Q: The target is a tetratricopeptide repeat protein from an unclassified Wolbachia, possibly a single domain of it.

Target sequence: MFSRSLTGSKKHYDSDHFEIVKPLANLGTVYGTLGDPQKAKELFERALPIFEKHYGSGHVQVAKLLANLGIAYGALGDHKKQEELLEQALPIFEKHYGPDHPEVAKLLAELDDI

Starting antibody Fv, numbered sequentially along each chain: VH: QVQLQESGPGLVKPSETLSLTCTVSGGSISSRGYSWGWIRQPPGKGLEWIGSISSSGITSYNPSLKSRVTISVDTSKNQFSLKMNSMTAADTAVYYCARHRLFYDKRSGSEFYNYIDYWGQGTLVTVSS VL: QSALTQPPSVSGAPGQRVAISCTGSSADVENIDNFHWYQQLPRTAPKLLIYGNSNRPSGVPDRFSGSQSGTSASLVITGLQPEDEADYFCQSYAYNISLYVFGTGTKVTVL

This is the structural model for those sequences.
Amino acid sequence: MFSRSLTGSKKHYDSDHFEIVKPLANLGTVYGTLGDPQKAKELFERALPIFEKHYGSGHVQVAKLLANLGIAYGALGDHKKQEELLEQALPIFEKHYGPDHPEVAKLLAELDDI
Amino acid sequence: QVQLQESGPGLVKPSETLSLTCTVSGGSISSRGYSWGWIRQPPGKGLEWIGSISSSGITSYNPSLKSRVTISVDTSKNQFSLKMNSMTAADTAVYYCARHRLFYDKRSGSEFYNYIDYWGQGTLVTVSS
Amino acid sequence: QSALTQPPSVSGAPGQRVAISCTGSSADVENIDNFHWYQQLPRTAPKLLIYGNSNRPSGVPDRFSGSQSGTSASLVITGLQPEDEADYFCQSYAYNISLYVFGTGTKVTVL
């Protein structure tokens, strides 16, 4: 029998935390487009651990966030971190889309530019 | 210059498993942007894609063959392999290994190209008692 | 349907122009990106001739050209030479079903 006080509190907190953080990832993308990679990086870094807890580290939504964070690091001049994050996203993209899919090809092109 | 060479038996008995290996030279099978795969051609006929494996080890197979096919890689030998179960006379063909190029052309407004840039010489596999 | 249709054969005299069509069904074309072409000389493996509709790899003569219009692609050989006698295959990739799709093939005969 499921315990109301313990499991209920944990589920409620985790759900609410993700719903607050989800818009921050979207806002990070907007700041990246506007040419503010530092702000984009900060927003993606805040969102990432909560996305990982919500979806699991092998989920495509986490991989998309890793890729966006990597691009932000690259715009800030940290190409080693960019490569590391894009490489982490790559097998997740391949499993989700298929290894020969355009989304995988786009990610590979970003890696090739480094 | 990348080269691919098939090896394996030229004769397979009906119902048995085909096992082919492709040895890659002049380049690494671990290079990103490529998949490594197999294509076959029955004598006097067209080309049929069998499947491929990415540098990360993720496979993709022709749905019509998927239940019988396994593609694998051995990075220490710079080789990849094909196993195809339950062979029949209809599987008699020249089998080619091939490097698949995955290219995203940023210059042309996001064109995506998925093609074979290098082929092996091919090996004839005959299915007969 | 996942096949790309080509005429079984075309022919021309040396110096002439020949064209090879490659046509997919509307379902396959909506999910294909670009067309690529391979030349298969007698008793040899195929070789890449054209990629991305119209790009020639290094070493392919400029008498070979490719184009795409709507649901069809075309390979044109101008100044036809005896060594151009071969089978020619188009290919595309249907990304929604993760399938490399080859054309039915065209034999070019030089008269």
């Amino acid at each position: 029998m499921f315990s109301r006080s313990l499991t209920g509190s944990k589920k409620h907190y985790d759900s609410d935390h993700f719903e607050i953080v989800k818009p921050l990832a979207n806002l990070g993308t907007v700041y990246g487009t506007l040419g503010d990679p530092q702000k984009a990086k900060e927003l993606f870094e805040r969102a990432l651990p909560i996305f990982e807890k919500h979806y699991g580290s092998g989920h495509v939504q986490v991989a998309k966030l890793l890729a966006n964070l990597g691009i932000a690091y690259g715009a800030l001049g940290d190409h080693k971190k960019q490569e590391e994050l894009l490489e982490q996203a790559l097998p997740i993209f391949e499993k989700h889309y298929g290894p020969d899919h355009p989304e995988v090809a786009k990610l590979l092109a970003e890696l090739d530019d480094i | 210059q990348v080269q691919l060479q098939e090896s394996g038996p030229g004769l397979v008995k009906p119902s048995e498993t085909l096992s082919l290996t492709c040895t890659v030279s002049g380049g690494s099978i671990s290079s990103r942007g490529y998949s490594w795969g197999w294509i076959r051609q029955p004598p006097g006929k067209g080309l049929e894609w069998i499947g491929s494996i990415s540098s990360s080890g993720i496979t993709s197979y022709n749905p019509s063959l998927k239940s019988r096919v396994t593609i694998s890689v051995d990075t220490s030998k710079n080789q990849f392999s094909l196993k195809m179960n339950s062979m029949t006379a209809a599987d008699t063909a020249v089998y080619y290994c091939a490097r698949h190029r995955l290219f995203y052309d940023k210059r042309s407004g996001s064109e995506f190209y998925n093609y074979i840039d290098y082929w092996g010489q091919g090996t004839l596999v005959t299915v007969s008692s | 349907q996942s096949a790309l249709t080509q005429p079984p054969s075309v022919s021309g005299a040396p110096g002439q122009r020949v064209a090879i069509s490659c046509t997919g069904s509307s379902a396959d074309v909506e999910n294909i990106d670009n067309f690529h072409w391979y030349q298969q000389l007698p008793r040899t493996a195929p070789k890449l001739l054209i990629y991305g509709n119209s790009n020639r790899p290094s070493g392919v003569p400029d008498r070979f050209s490719g184009s795409q219009s709507g649901t069809s692609a075309s390979l044109v050989i101008t100044g036809l030479q005896p060594e151009d006698e071969a089978d020619y295959f188009c290919q595309s990739y249907a990304y929604n079903i993760s399938l490399y799709v080859f054309g039915t093939g065209t034999k070019v005969t030089v008269l």

A: Every structure and outcome here is computed, and nothing has been measured.

Q: With H: and L: marking the antibody's heavy and light chains, and target residues left unprefixed, what does Y to R at position L:93 do?

A: It is expected to hurt. The tyrosine in CDR-L3 rests against D100, whereas arginine finds no lasting contact despite its complementary charge. New contacts form elsewhere, but H:S35 and H:S52 lose their hydrogen bonds to D100, suggesting that the ring helps seat this target loop.

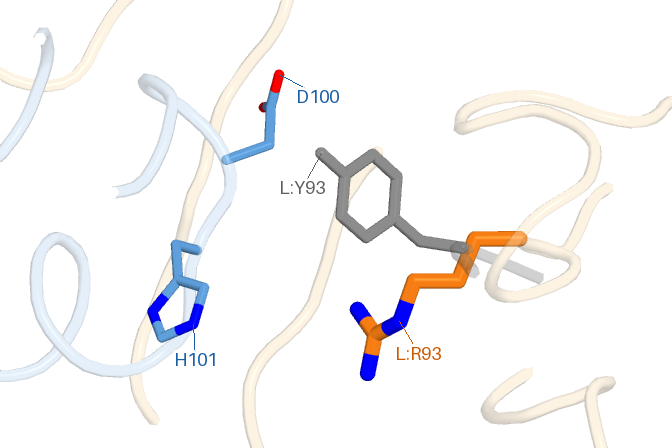
Y to R at position L:93 near D100 and H101, with the old side chain gray, the new one orange and target residues blue. Each close-up shows one of several predicted models, with close polar atoms joined by dashes; the description keeps to bonds found in a majority of the models.

Q: What about T to S at position H:59?

A: This design ranks better and becomes the incumbent. Both side chains only graze P99 from CDR-H2, and neighboring H:I58 loses its packing there, so the contacts don't explain the gain.

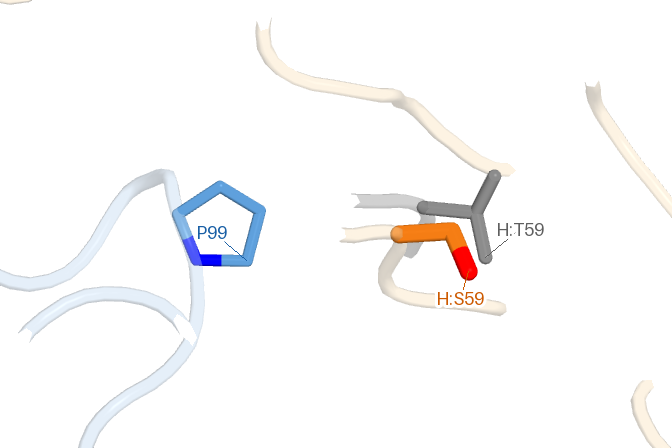
T to S at position H:59, beside P99.

Q: And R to Y at position H:32, with Y to K at position L:93?

A: The pair is predicted to destabilize the complex greatly. In CDR-H1, H:R32 forms salt bridges with E83 and E87 and packs against L108 and L111; tyrosine instead lies against E87 and L90. L:K93 loses the D100 contact, and L:Y95 leaves P102. Either replacement could be responsible.

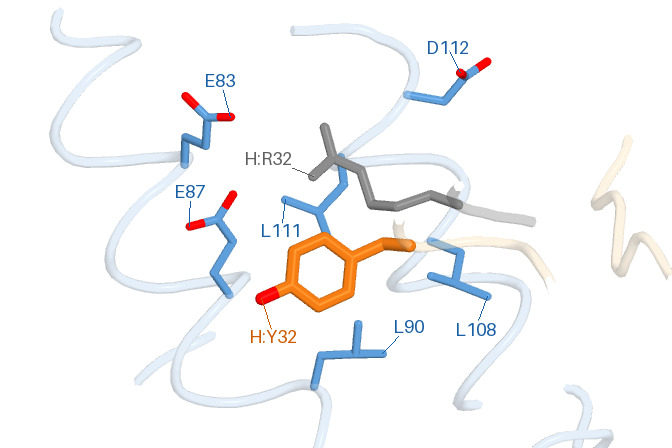
R to Y at position H:32, with E83, E87, L90, L108 and L111.

Q: How does F to Y at position H:112 fare?

A: It ranks about level, so the incumbent stays. This CDR-H3 ring keeps P102 and A105 while giving up H101. The added hydroxyl seems tolerated.

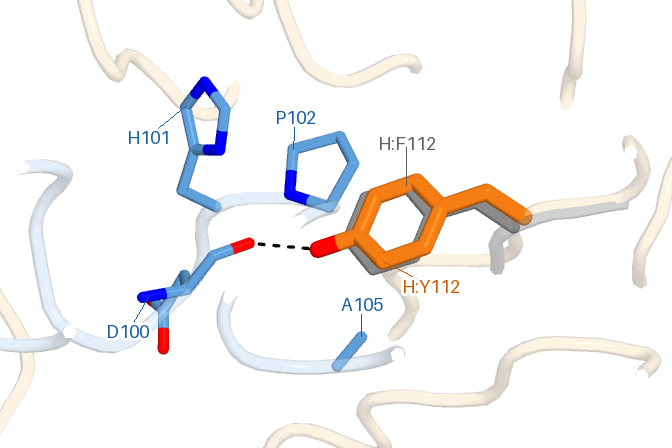
F to Y at position H:112, near H101, P102 and A105.

Q: What happens with S to D at position H:52 and K to V at position H:106?

A: That design is predicted to bind far worse, and no reliable binding arrangement emerges. Aspartate puts a negative charge where serine hydrogen-bonds to the acidic D100, while valine cannot make lysine's salt bridges to E110 and D113. Both are plausible causes.

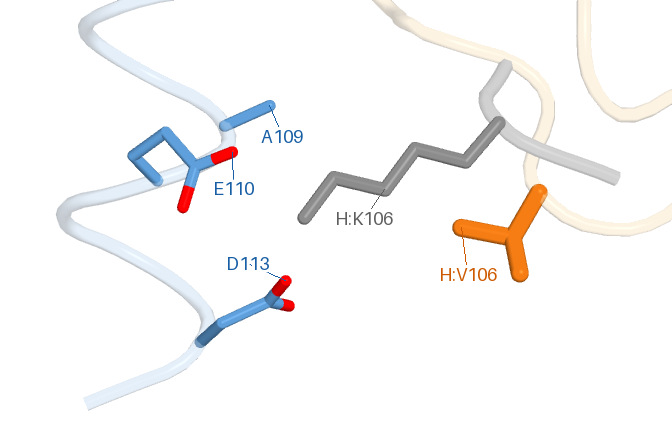
K to V at position H:106, overlaid on the incumbent's pose near A109, E110 and D113.

Q: And S to G at position H:54?

A: The computed effect is about neutral, and the replacement isn't kept. Serine's hydrogen bond to E94 disappears and glycine merely brushes P99, so that bond appears dispensable.

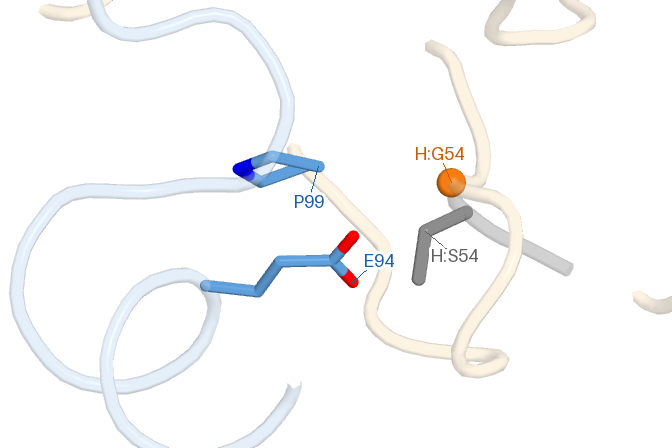
S to G at position H:54, near E94 and P99.

Q: What does Y to E at position H:104 do?

A: It is computed to be strongly unfavorable. The CDR-H3 tyrosine covers A105, K106 and A109 on a target helix, and glutamate hardly reaches them. H:K106 also loses its salt bridge to E110. This patch apparently wants a broad ring more than a partner for the charge on the target's K106.

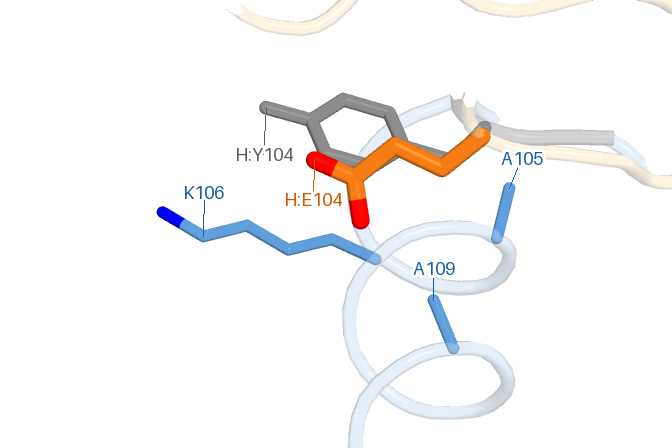
Y to E at position H:104, facing A105, K106 and A109.

Q: How about R to S at position H:32, N to L at position H:114 and Y to H at position L:95?

A: Together they are expected to hurt badly. Serine is too short to keep arginine's salt bridges and leucine contacts. H:L114 touches D100 but cannot make asparagine's hydrogen bond to its backbone, and the bonds from H:S35 and H:S52 vanish too. L:H95 still meets P102. The lost polar contacts may matter, though no single replacement is isolated.

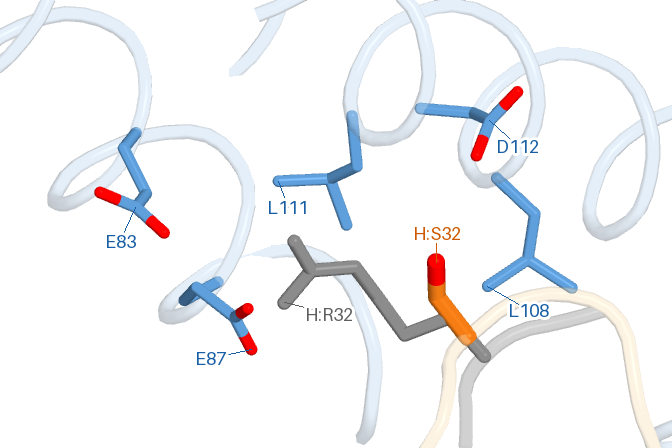
R to S at position H:32, near E83, E87, L108 and L111.

Q: And F to Y at position H:112, Y to L at position L:93 and Y to I at position L:95?

A: The ranking hardly moves, and the incumbent stands. H:Y112 keeps phenylalanine's contacts and adds a hydrogen bond to the D100 backbone. L:L93 largely withdraws from D100, while L:I95 holds P102. A gain and a loss may be canceling.

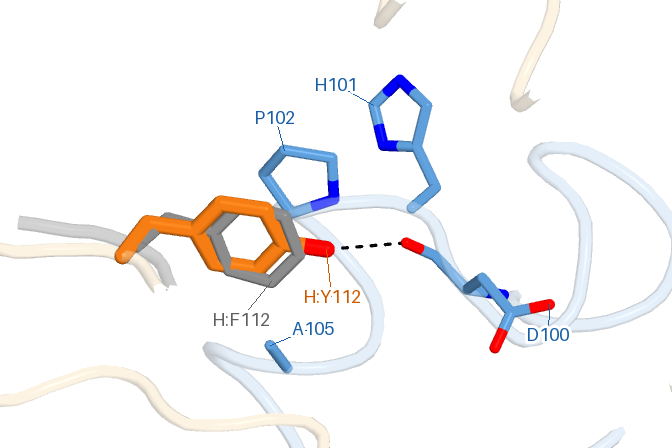
F to Y at position H:112, with D100, H101, P102 and A105.

Q: What comes of I to V at position H:58 with S to K at position H:59?

A: This design is predicted to bind worse. The smaller valine keeps E94 but trades K95 for P99, and lysine, like serine, only skims P99. These modest shifts offer no clear cause.

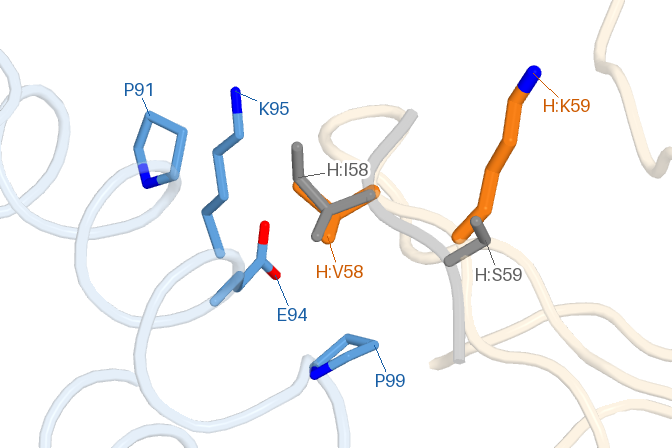
I to V at position H:58 and S to K at position H:59, near E94, K95 and P99.

Q: What about L to H at position H:102 and Y to E at position H:104?

A: They rank far worse, with no dependable pose. In the incumbent, H:L102 packs against D100 and L108, next to the tyrosine's patch. Both replacements make this surface more polar, but glutamate alone is already very costly, so histidine's share is unknown.

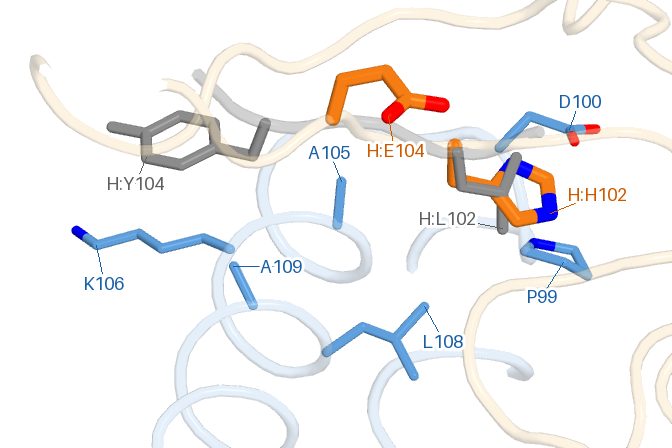
L to H at position H:102 and Y to E at position H:104, near D100, A105, K106, L108 and A109.

Q: And R to Y at position H:32, with Y to S at position L:95?

A: The combination is predicted to stabilize the complex and becomes the incumbent. H:Y32 gives up the salt bridges but hydrogen-bonds to E87 and packs against E87, L108 and L111, suiting a partly acidic, partly hydrophobic patch. L:S95 retains only a faint touch on P102 and H101. Neither earns sole credit, but the earlier setback with H:Y32 may owe more to its partner, L:K93.

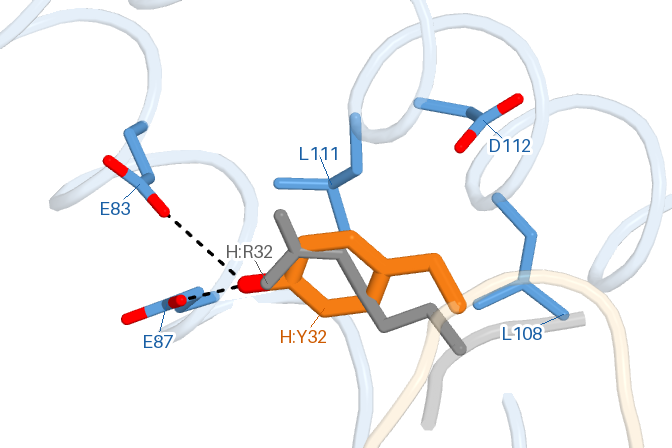
R to Y at position H:32, with E83, E87, L108 and L111.

Q: How do G to V at position H:33 and L to F at position H:102 fare?

A: They are computed to be highly unfavorable. Valine loses glycine's slight contact with L108. Phenylalanine adds P99 and A105 to leucine's partners, but H:Y104 slips off A109. Extra bulk at either position may disturb the fit, despite the new contacts.

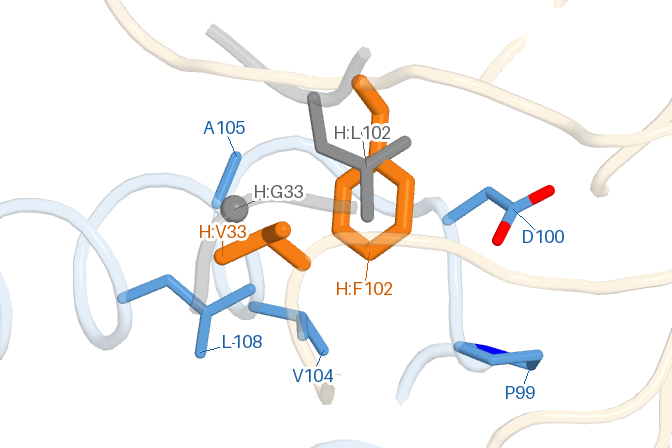
G to V at position H:33 and L to F at position H:102, near P99, D100, A105 and L108.

Q: What about I to F at position H:58, S to T at position H:59 and H to L at position H:100?

A: The design ranks worse. Phenylalanine adds P91 to isoleucine's E94 and K95, while the other two positions stay marginal to P99 and D100, respectively. The contacts give no explanation, though H:T59 does undo an earlier favorable replacement.

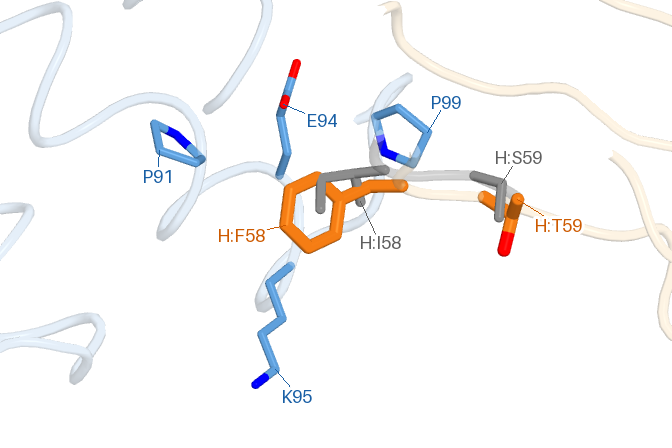
I to F at position H:58 and S to T at position H:59, near P91, E94, K95 and P99.

Q: And S to R at position H:56, Y to F at position L:93 and S to N at position L:98?

A: These are expected to help, giving a new incumbent. Where serine scarcely reaches L90 and E94, arginine lies against both and forms a salt bridge with E94. L:F93 keeps a ring on D100, and L:N98 turns a slight touch into a hydrogen bond with the backbone of the target's Y97. Their separate contributions are unknown.

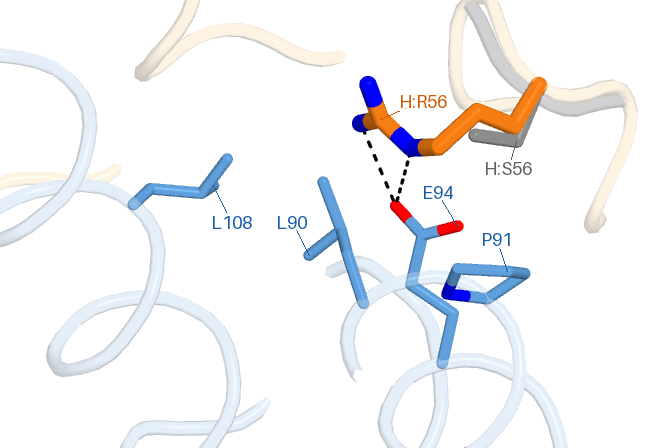
S to R at position H:56, near L90 and E94.

Q: Which design is best overall?

A: This incumbent, which ranks far better than the start and has a confidently predicted interface. It carries H:Y32, H:R56, H:S59, L:F93, L:S95 and L:N98.

Its sequence: VH: QVQLQESGPGLVKPSETLSLTCTVSGGSISSYGYSWGWIRQPPGKGLEWIGSISSRGISSYNPSLKSRVTISVDTSKNQFSLKMNSMTAADTAVYYCARHRLFYDKRSGSEFYNYIDYWGQGTLVTVSS VL: QSALTQPPSVSGAPGQRVAISCTGSSADVENIDNFHWYQQLPRTAPKLLIYGNSNRPSGVPDRFSGSQSGTSASLVITGLQPEDEADYFCQSFASNINLYVFGTGTKVTVL

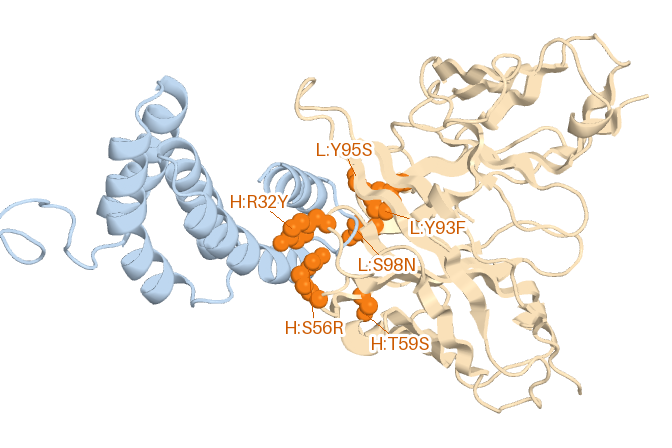
The whole final complex, with the target pale blue, the antibody pale orange and changed side chains as orange spheres.

Q: What does this target want from a binder?

A: The predictions favor neutral groups around D100: hydrogen bonds from H:S35, H:S52 and H:N114, and rings at L:93 and L:100. Along the following helix they favor leucine at H:102, aromatics at H:104 and H:112, and H:K106 paired with E110 and D113. The best design also offers H:Y32 to E87, L108 and L111, H:R56 and H:I58 to E94, and L:N98 to the Y97 backbone, with serine at H:59.

They argue against arginine at L:93 and glutamate at H:104. Lysine at L:93, aspartate at H:52, short side chains at H:32 or H:106, and added bulk at H:33 or H:102 are also suspect, though seen only in combinations.